Let's begin with the surface our binder covers. The target is a bacterial DUF192 domain-containing protein, and the site runs from a helix bearing phenylalanine and leucine, across a loop of polar and aromatic residues, to a strand and the lysine-bearing loop beyond it.

Here is the target: MRLLYNDKEIVLYECKSFFSRLKGFMFTKNIDKALLFDRCNSIHTFFMKENIDVIMCDKDNNILYYYKDLGKNKVILPKKNVRKVFETPSNYFDIEIGKKMIISEN

And here is our starting minibinder, 75 residues long: LMERFRRALVRLARKYKKGGVVVITPKQFLEAAKEALREIGVPVPDDPASEKAYLALAAGAITASGPGFDDDVED

Predicted complex (target, then binder):
């Protein structure tokens, strides 16, 4: 999968299992891909080695919340209408609330 | 049971909210997790190996996939 926004794209990995969703980018340096958490409305940054961008979307990939350059030891509590969470390298996309994220199978 | 745990954990963690984001250390988060377990009737032995499990369970509950999307989000 790939995550697309405007004129940029990145490799996208979906975290499906309980452990992969728990781990996310924990303990990871040199982040070079994005993560998708489907059916998710909250996240944590415990044990993060790098800051990340967090993009929270509704079921139709409309961007509802954007947390730029988010550091460790944070929790984003459940946000209304959020159904998908993307984690990307810090400052990778130039996100605008109300726009859409695009998921491509290639 | 996971859904009740997550709901209690979210409510307890809200105490540390600053500017729309919860700012919380792993130690504070562990204490919230222990209290959430107690509220739902789960025994909470206090040995170091169990504490690592509670912290992992709490972190996983935050990102868990689930039908438990409700309207008790912050305003």
């Amino acid at each position: 999968m790939r995550l697309l926004y405007n004129d940029k794209e990145i490799v996208l990995y979906e975290c499906k299992s309980f452990f992969s969703r728990l781990k996310g980018f924990m303990f990871t340096k040199n982040i070079d891909k994005a993560l998708l958490f489907d059916r998710c409305n909250s996240i944590h940054t415990f044990f993060m080695k790098e800051n990340i961008d967090v993009i929270m979307c509704d079921k139709d990939n409309n961007i509802l919340y954007y947390y730029k350059d988010l550091g460790k030891n944070k929790v984003i509590l459940p946000k209304k209408n959020v159904r998908k969470v993307f984690e990307t390298p810090s400052n990778y996309f130039d996100i605008e609330i109300g726009k859409k994220m695009i998921i491509s199978e290639n | 049971l996971m859904e009740r745990f997550r709901r209690a954990l979210v409510r307890l963690a809200r105490k540390y909210k600053k500017g729309g984001v919860v700012v919380i250390t792993p130690k504070q988060f562990l204490e919230a997790a222990k209290e959430a377990l107690r509220e739902i009737g789960v025994p909470v032995p206090d040995d170091p190996a169990s504490e690592k499990a509670y912290l992992a369970l709490a972190a996983g509950a935050i990102t868990a996939s689930g039908p438990g999307f409700d309207d008790d989000v912050e305003d």

Every structure and effect is computed, by comparing modelled interfaces, and none is measured. Each step makes a change in the best design so far, the current lead.

Here's what F69→V does to this binder: it lowers predicted affinity. F69 sits in a binder loop and rests against the target's R39, C40, N41 and R83. Valine holds none of them steadily, probably because it is too short to span that patch. Contacts around the binder's T63 also rearrange. We keep phenylalanine.

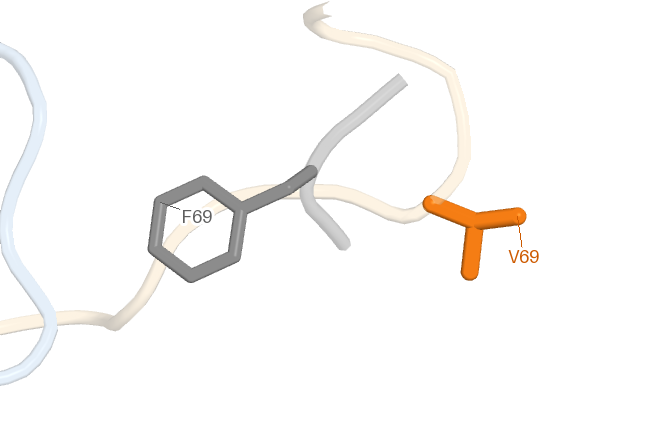
F69→V, with the old binder overlaid on the new pose, the old side chain gray and the new orange; target residues, otherwise blue, are too distant to draw. Each close-up shows one of several predicted models, with close polar atoms joined by dashes; only those that persist from model to model count as bonds in the text.

We look next at A13→L, and the predicted call is enhanced binding. Alanine, in the binder's first helix, has no steady target contact, whereas leucine reaches the target's L77. The longer side chain plausibly buries more hydrophobic surface. This becomes the current lead.

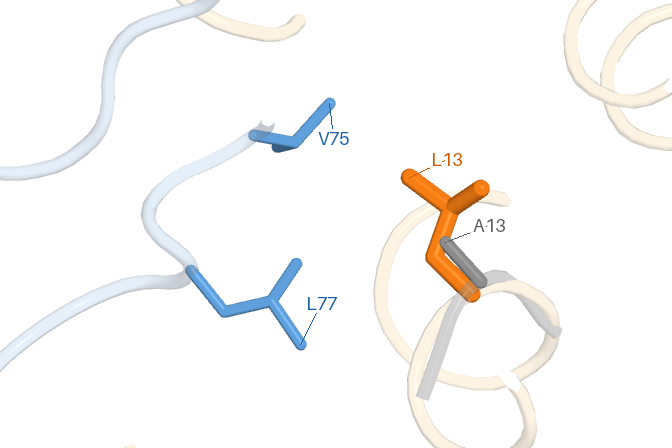
A13→L, with the target's V75 and L77.

Modelling places S65→P level with the current lead. This binder loop position already touches the target's R39, and proline adds the target's R21, while neighbouring G66 gains a backbone hydrogen bond to R39. But the binder's T63 loses its hydrogen bond to the backbone of the target's L22, so gains and losses may cancel. Serine stays.

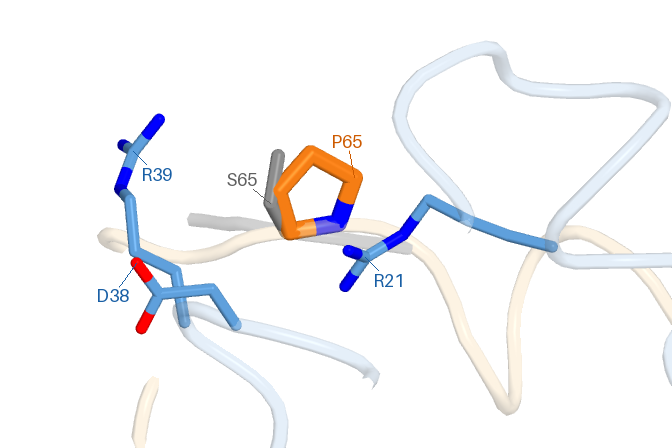
S65→P, with the target's R21, D38 and R39.

In the I62→V variant, predicted recognition of the target is poorer than in the current lead. From the binder's third helix, either residue nestles against the target's S42, I43 and V75 and makes a backbone hydrogen bond to S42. Those unchanged partners don't explain the drop, though the smaller valine may fill the space less snugly. We retain isoleucine.

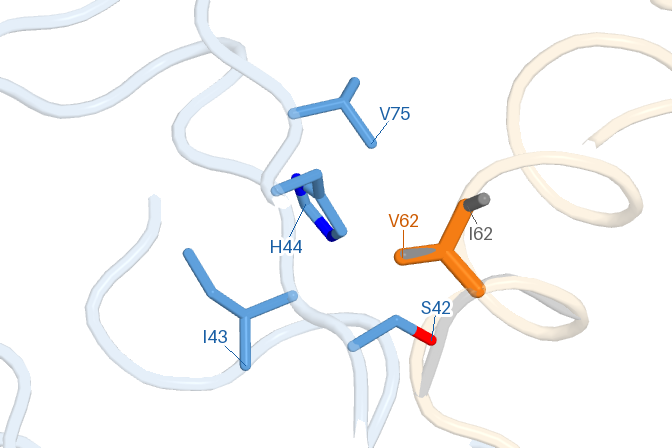
I62→V, with the target's S42, I43, H44 and V75.

The G60→E mutant is expected to bind far less avidly than the current lead. Glycine, in the third helix, only grazes the target's F18 and L22. Glutamate presses against F18, the binder's M2 loses that ring, and the binder's T63 gives up contacts with the target's R21 and L22. A larger, charged group probably fits poorly in this tight hydrophobic spot, and we leave it out.

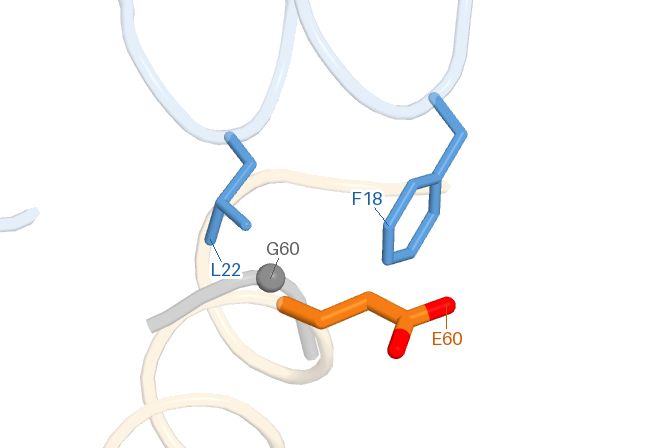
G60→E, with the target's F18 and L22.

V22→L, placed in the current lead, shifts predicted binding unfavorably. This binder loop valine pairs its backbone with the target's V75 and lies against both V75 and L77. Leucine preserves the V75 interactions but loses L77, suggesting that valine's compact, beta-branched shape suits this strand better. Valine remains.

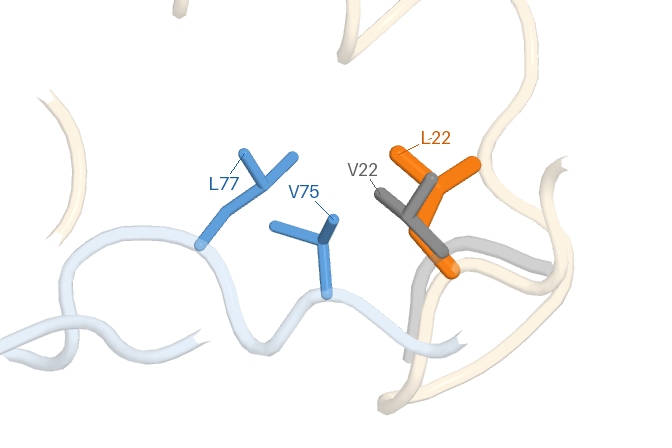
The binder's V22→L, with the target's V75 and L77.

Here's what M2→Y does: it lowers modelled affinity. Both side chains reach from the first helix to the target's F18, so that contact alone doesn't explain the result. The binder's T63 does lose its hydrogen bond to the target's L22, and perhaps a stiff, hydroxyl-bearing ring settles in less easily than an aliphatic chain. We stay with methionine.

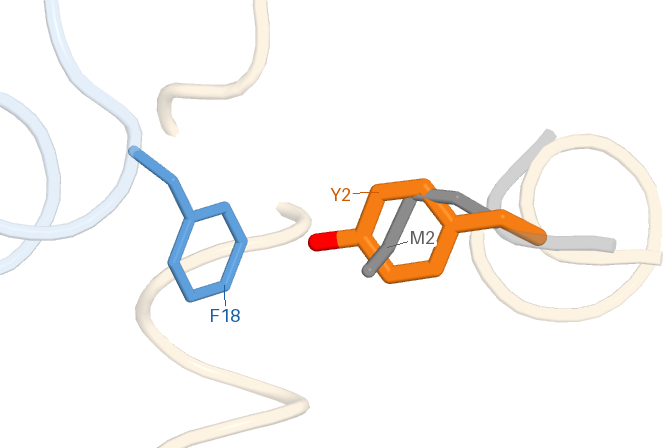
M2→Y, with the target's F18.

We turn to F69→D, where the prediction is greatly reduced binding. The ring's contacts with the target's R39, C40, N41 and R83 all disappear, and the binder's T63 loses hydrogen bonds to the target's R21 and L22. You might expect aspartate to pair with those arginines, but it finds no steady partner. The patch seems to prefer a broad ring to a small opposite charge, so the change is dropped.

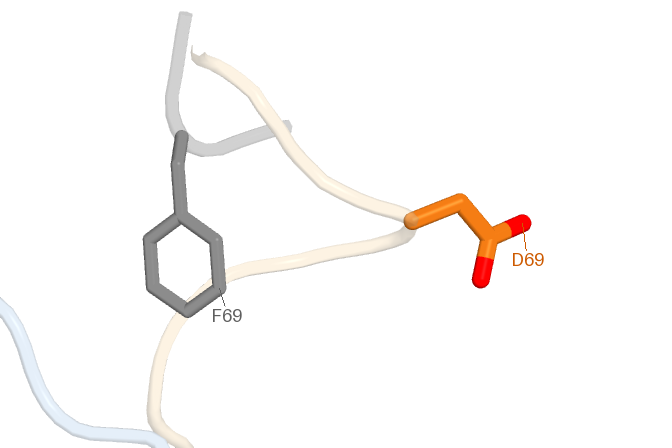
F69→D, with the old binder overlaid on the new pose and no target residue near enough to draw.

The computed comparison puts E3→R above the current lead. Neither glutamate nor arginine at this first-helix position touches the target steadily, and elsewhere the binder's T63 loses its hydrogen bond to the target's L22. The contacts don't explain the gain, but they do warn us against blaming earlier drops on that bond alone. We carry R3 forward alongside L13.

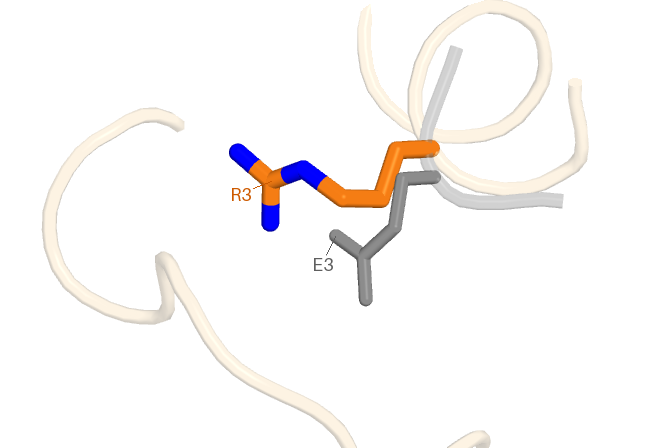
E3→R, with no target residue near enough to draw.

In the M2→L variant, modelled recognition is about equal to that of the current lead. Leucine meets the target's F18 as methionine does. Farther off, the binder's F69 loses some contacts while its D70 picks up the target's R83. An aliphatic replacement seems easier to accommodate here than tyrosine, but with no advantage, we keep methionine.

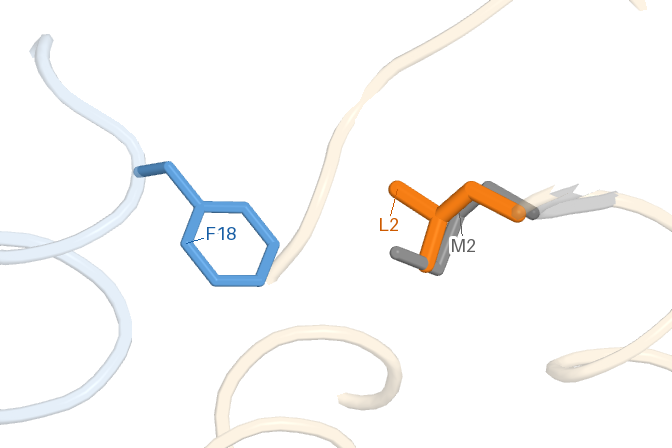
M2→L, with the target's F18.

The F69→W mutant is predicted to bind much as the current lead does. Tryptophan covers the same target residues, R39, C40, N41 and R83, although a backbone hydrogen bond to N41 goes. Set beside valine and aspartate, this suggests that a large aromatic face is what counts. The current lead is unchanged.

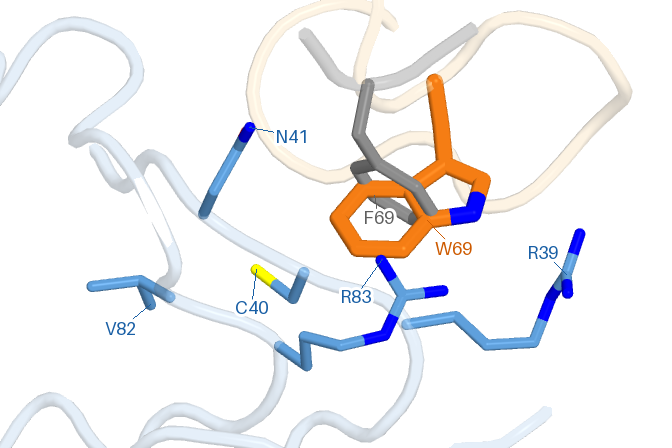
F69→W, with the old binder overlaid on the new pose, beside the target's R39, C40, N41, V82 and R83.

A59→M, introduced into the current lead, shifts computed binding favorably. Alanine, in the third helix, touches only the target's H44. Methionine keeps that contact and extends to the target's L22, M26, F46 and F47. Its long, flexible side chain appears to fill a hydrophobic hollow that alanine leaves open. M59 joins the current lead.

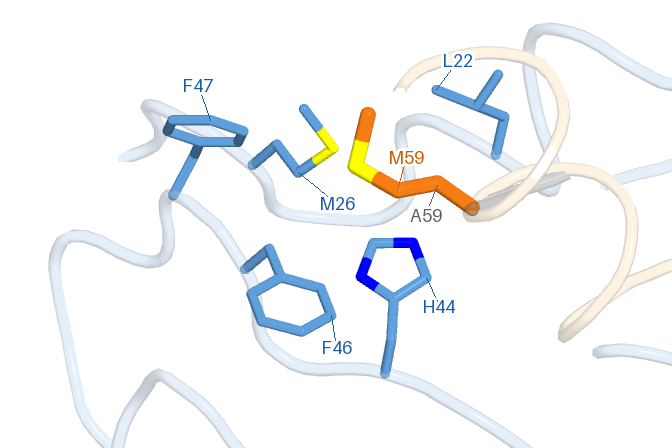
A59→M, with the target's L22, M26, H44, F46 and F47.

Here's what G60→E does with M59 next door: it sharply lowers predicted affinity. Where glycine brushes the target's F18 and L22, glutamate again leans on F18 at the expense of the binder's M2. The binder's M59 also loses the target's M26, and its T63 loses a hydrogen bond to the backbone of the target's R21. Better packing nearby apparently cannot compensate, and glycine stays.

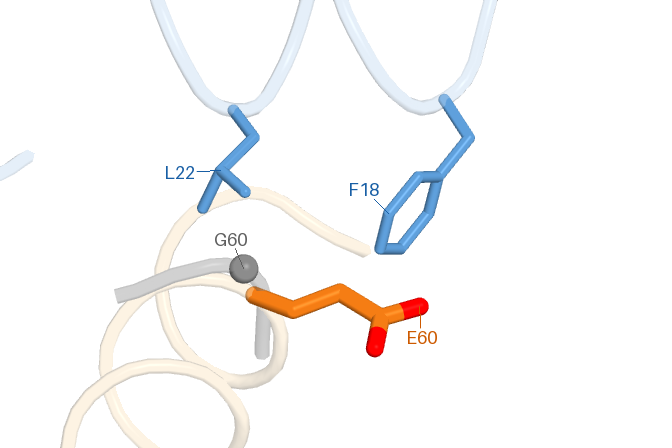
G60→E in the M59 design, with the target's F18 and L22.

Now we look at D70→S, and the predicted call is essentially no effect on binding. Aspartate, in a binder loop, makes only glancing contact with the target's N41, while serine settles against the target's R83. That exchange seems to matter little, and we don't adopt it.

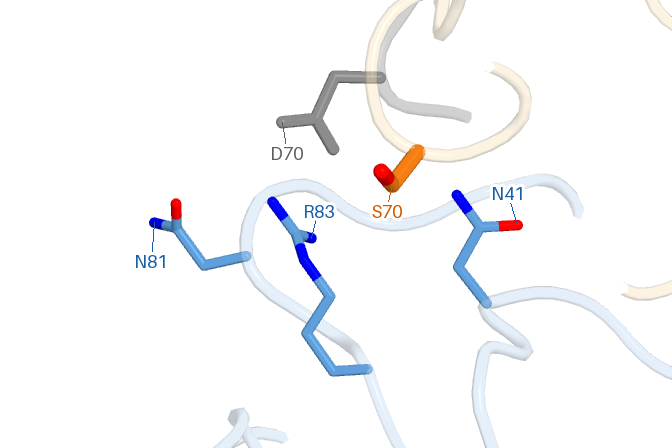
D70→S, with the target's N41, N81 and R83.

Modelling ranks R14→K about even with the current lead. In this design the first-helix arginine only skims the target's L77, and so does lysine. Both are long and positively charged, which may be why they are interchangeable at so light a contact. Arginine remains.

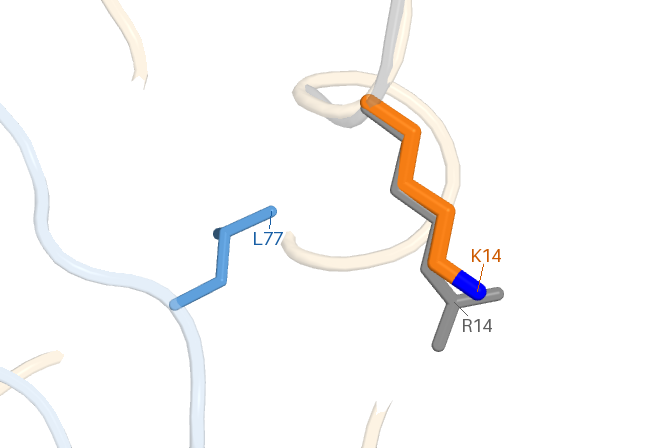
R14→K, with the target's L77.

In the I24→L variant, predicted recognition roughly matches that of the current lead. Either residue in this binder loop lies against the target's F46 and pairs its backbone with the target's N73. The binder's F69 regains its backbone hydrogen bond to the target's N41, without evident benefit. Position 24 seems to tolerate either branching pattern, and we keep isoleucine.

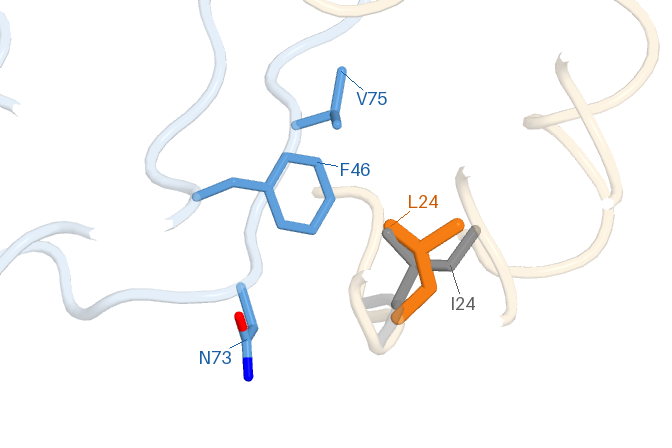
I24→L, with the target's F46, N73 and V75.

The best design overall therefore carries A13→L, E3→R and A59→M. It is predicted to bind far better than the start, and its interface is modelled with confidence.

Here is its sequence: LMRRFRRALVRLLRKYKKGGVVVITPKQFLEAAKEALREIGVPVPDDPASEKAYLALAMGAITASGPGFDDDVED

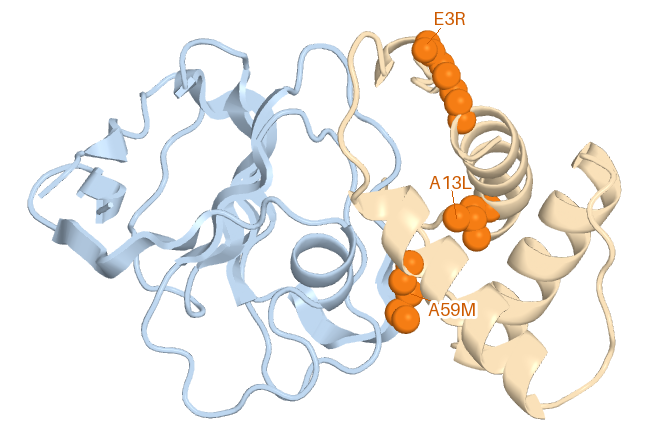
The whole final complex, with the target pale blue, the binder pale orange, and the side chains from A13→L, E3→R and A59→M as orange spheres.

So what does this target want from a binder? The predictions favor hydrophobic side chains long enough to reach its nonpolar patches: leucine at 13 against the target's L77, and methionine at 59 among the target's L22, M26, H44, F46 and F47. They favor isoleucine over valine at 62, valine over leucine at 22, either isoleucine or leucine at 24, and methionine or leucine at 2. Arginine at 3 is preferred too, for reasons the contacts don't reveal.

Around these, the modelled interface retains backbone pairing from binder positions 22 and 24 to the target's V75 and N73, with hydrogen bonds from the binder's R6 and T63, neither of which is varied here. A large aromatic at 69 fares better than valine or aspartate, although that residue is not among the steady contacts in the final model.

Above all, the predictions argue against acidic side chains at 60 and 69, and they also disfavor tyrosine at 2. They favor keeping glycine at 60, beside the target's F18, and adding hydrophobic bulk where the target appears to have room for it.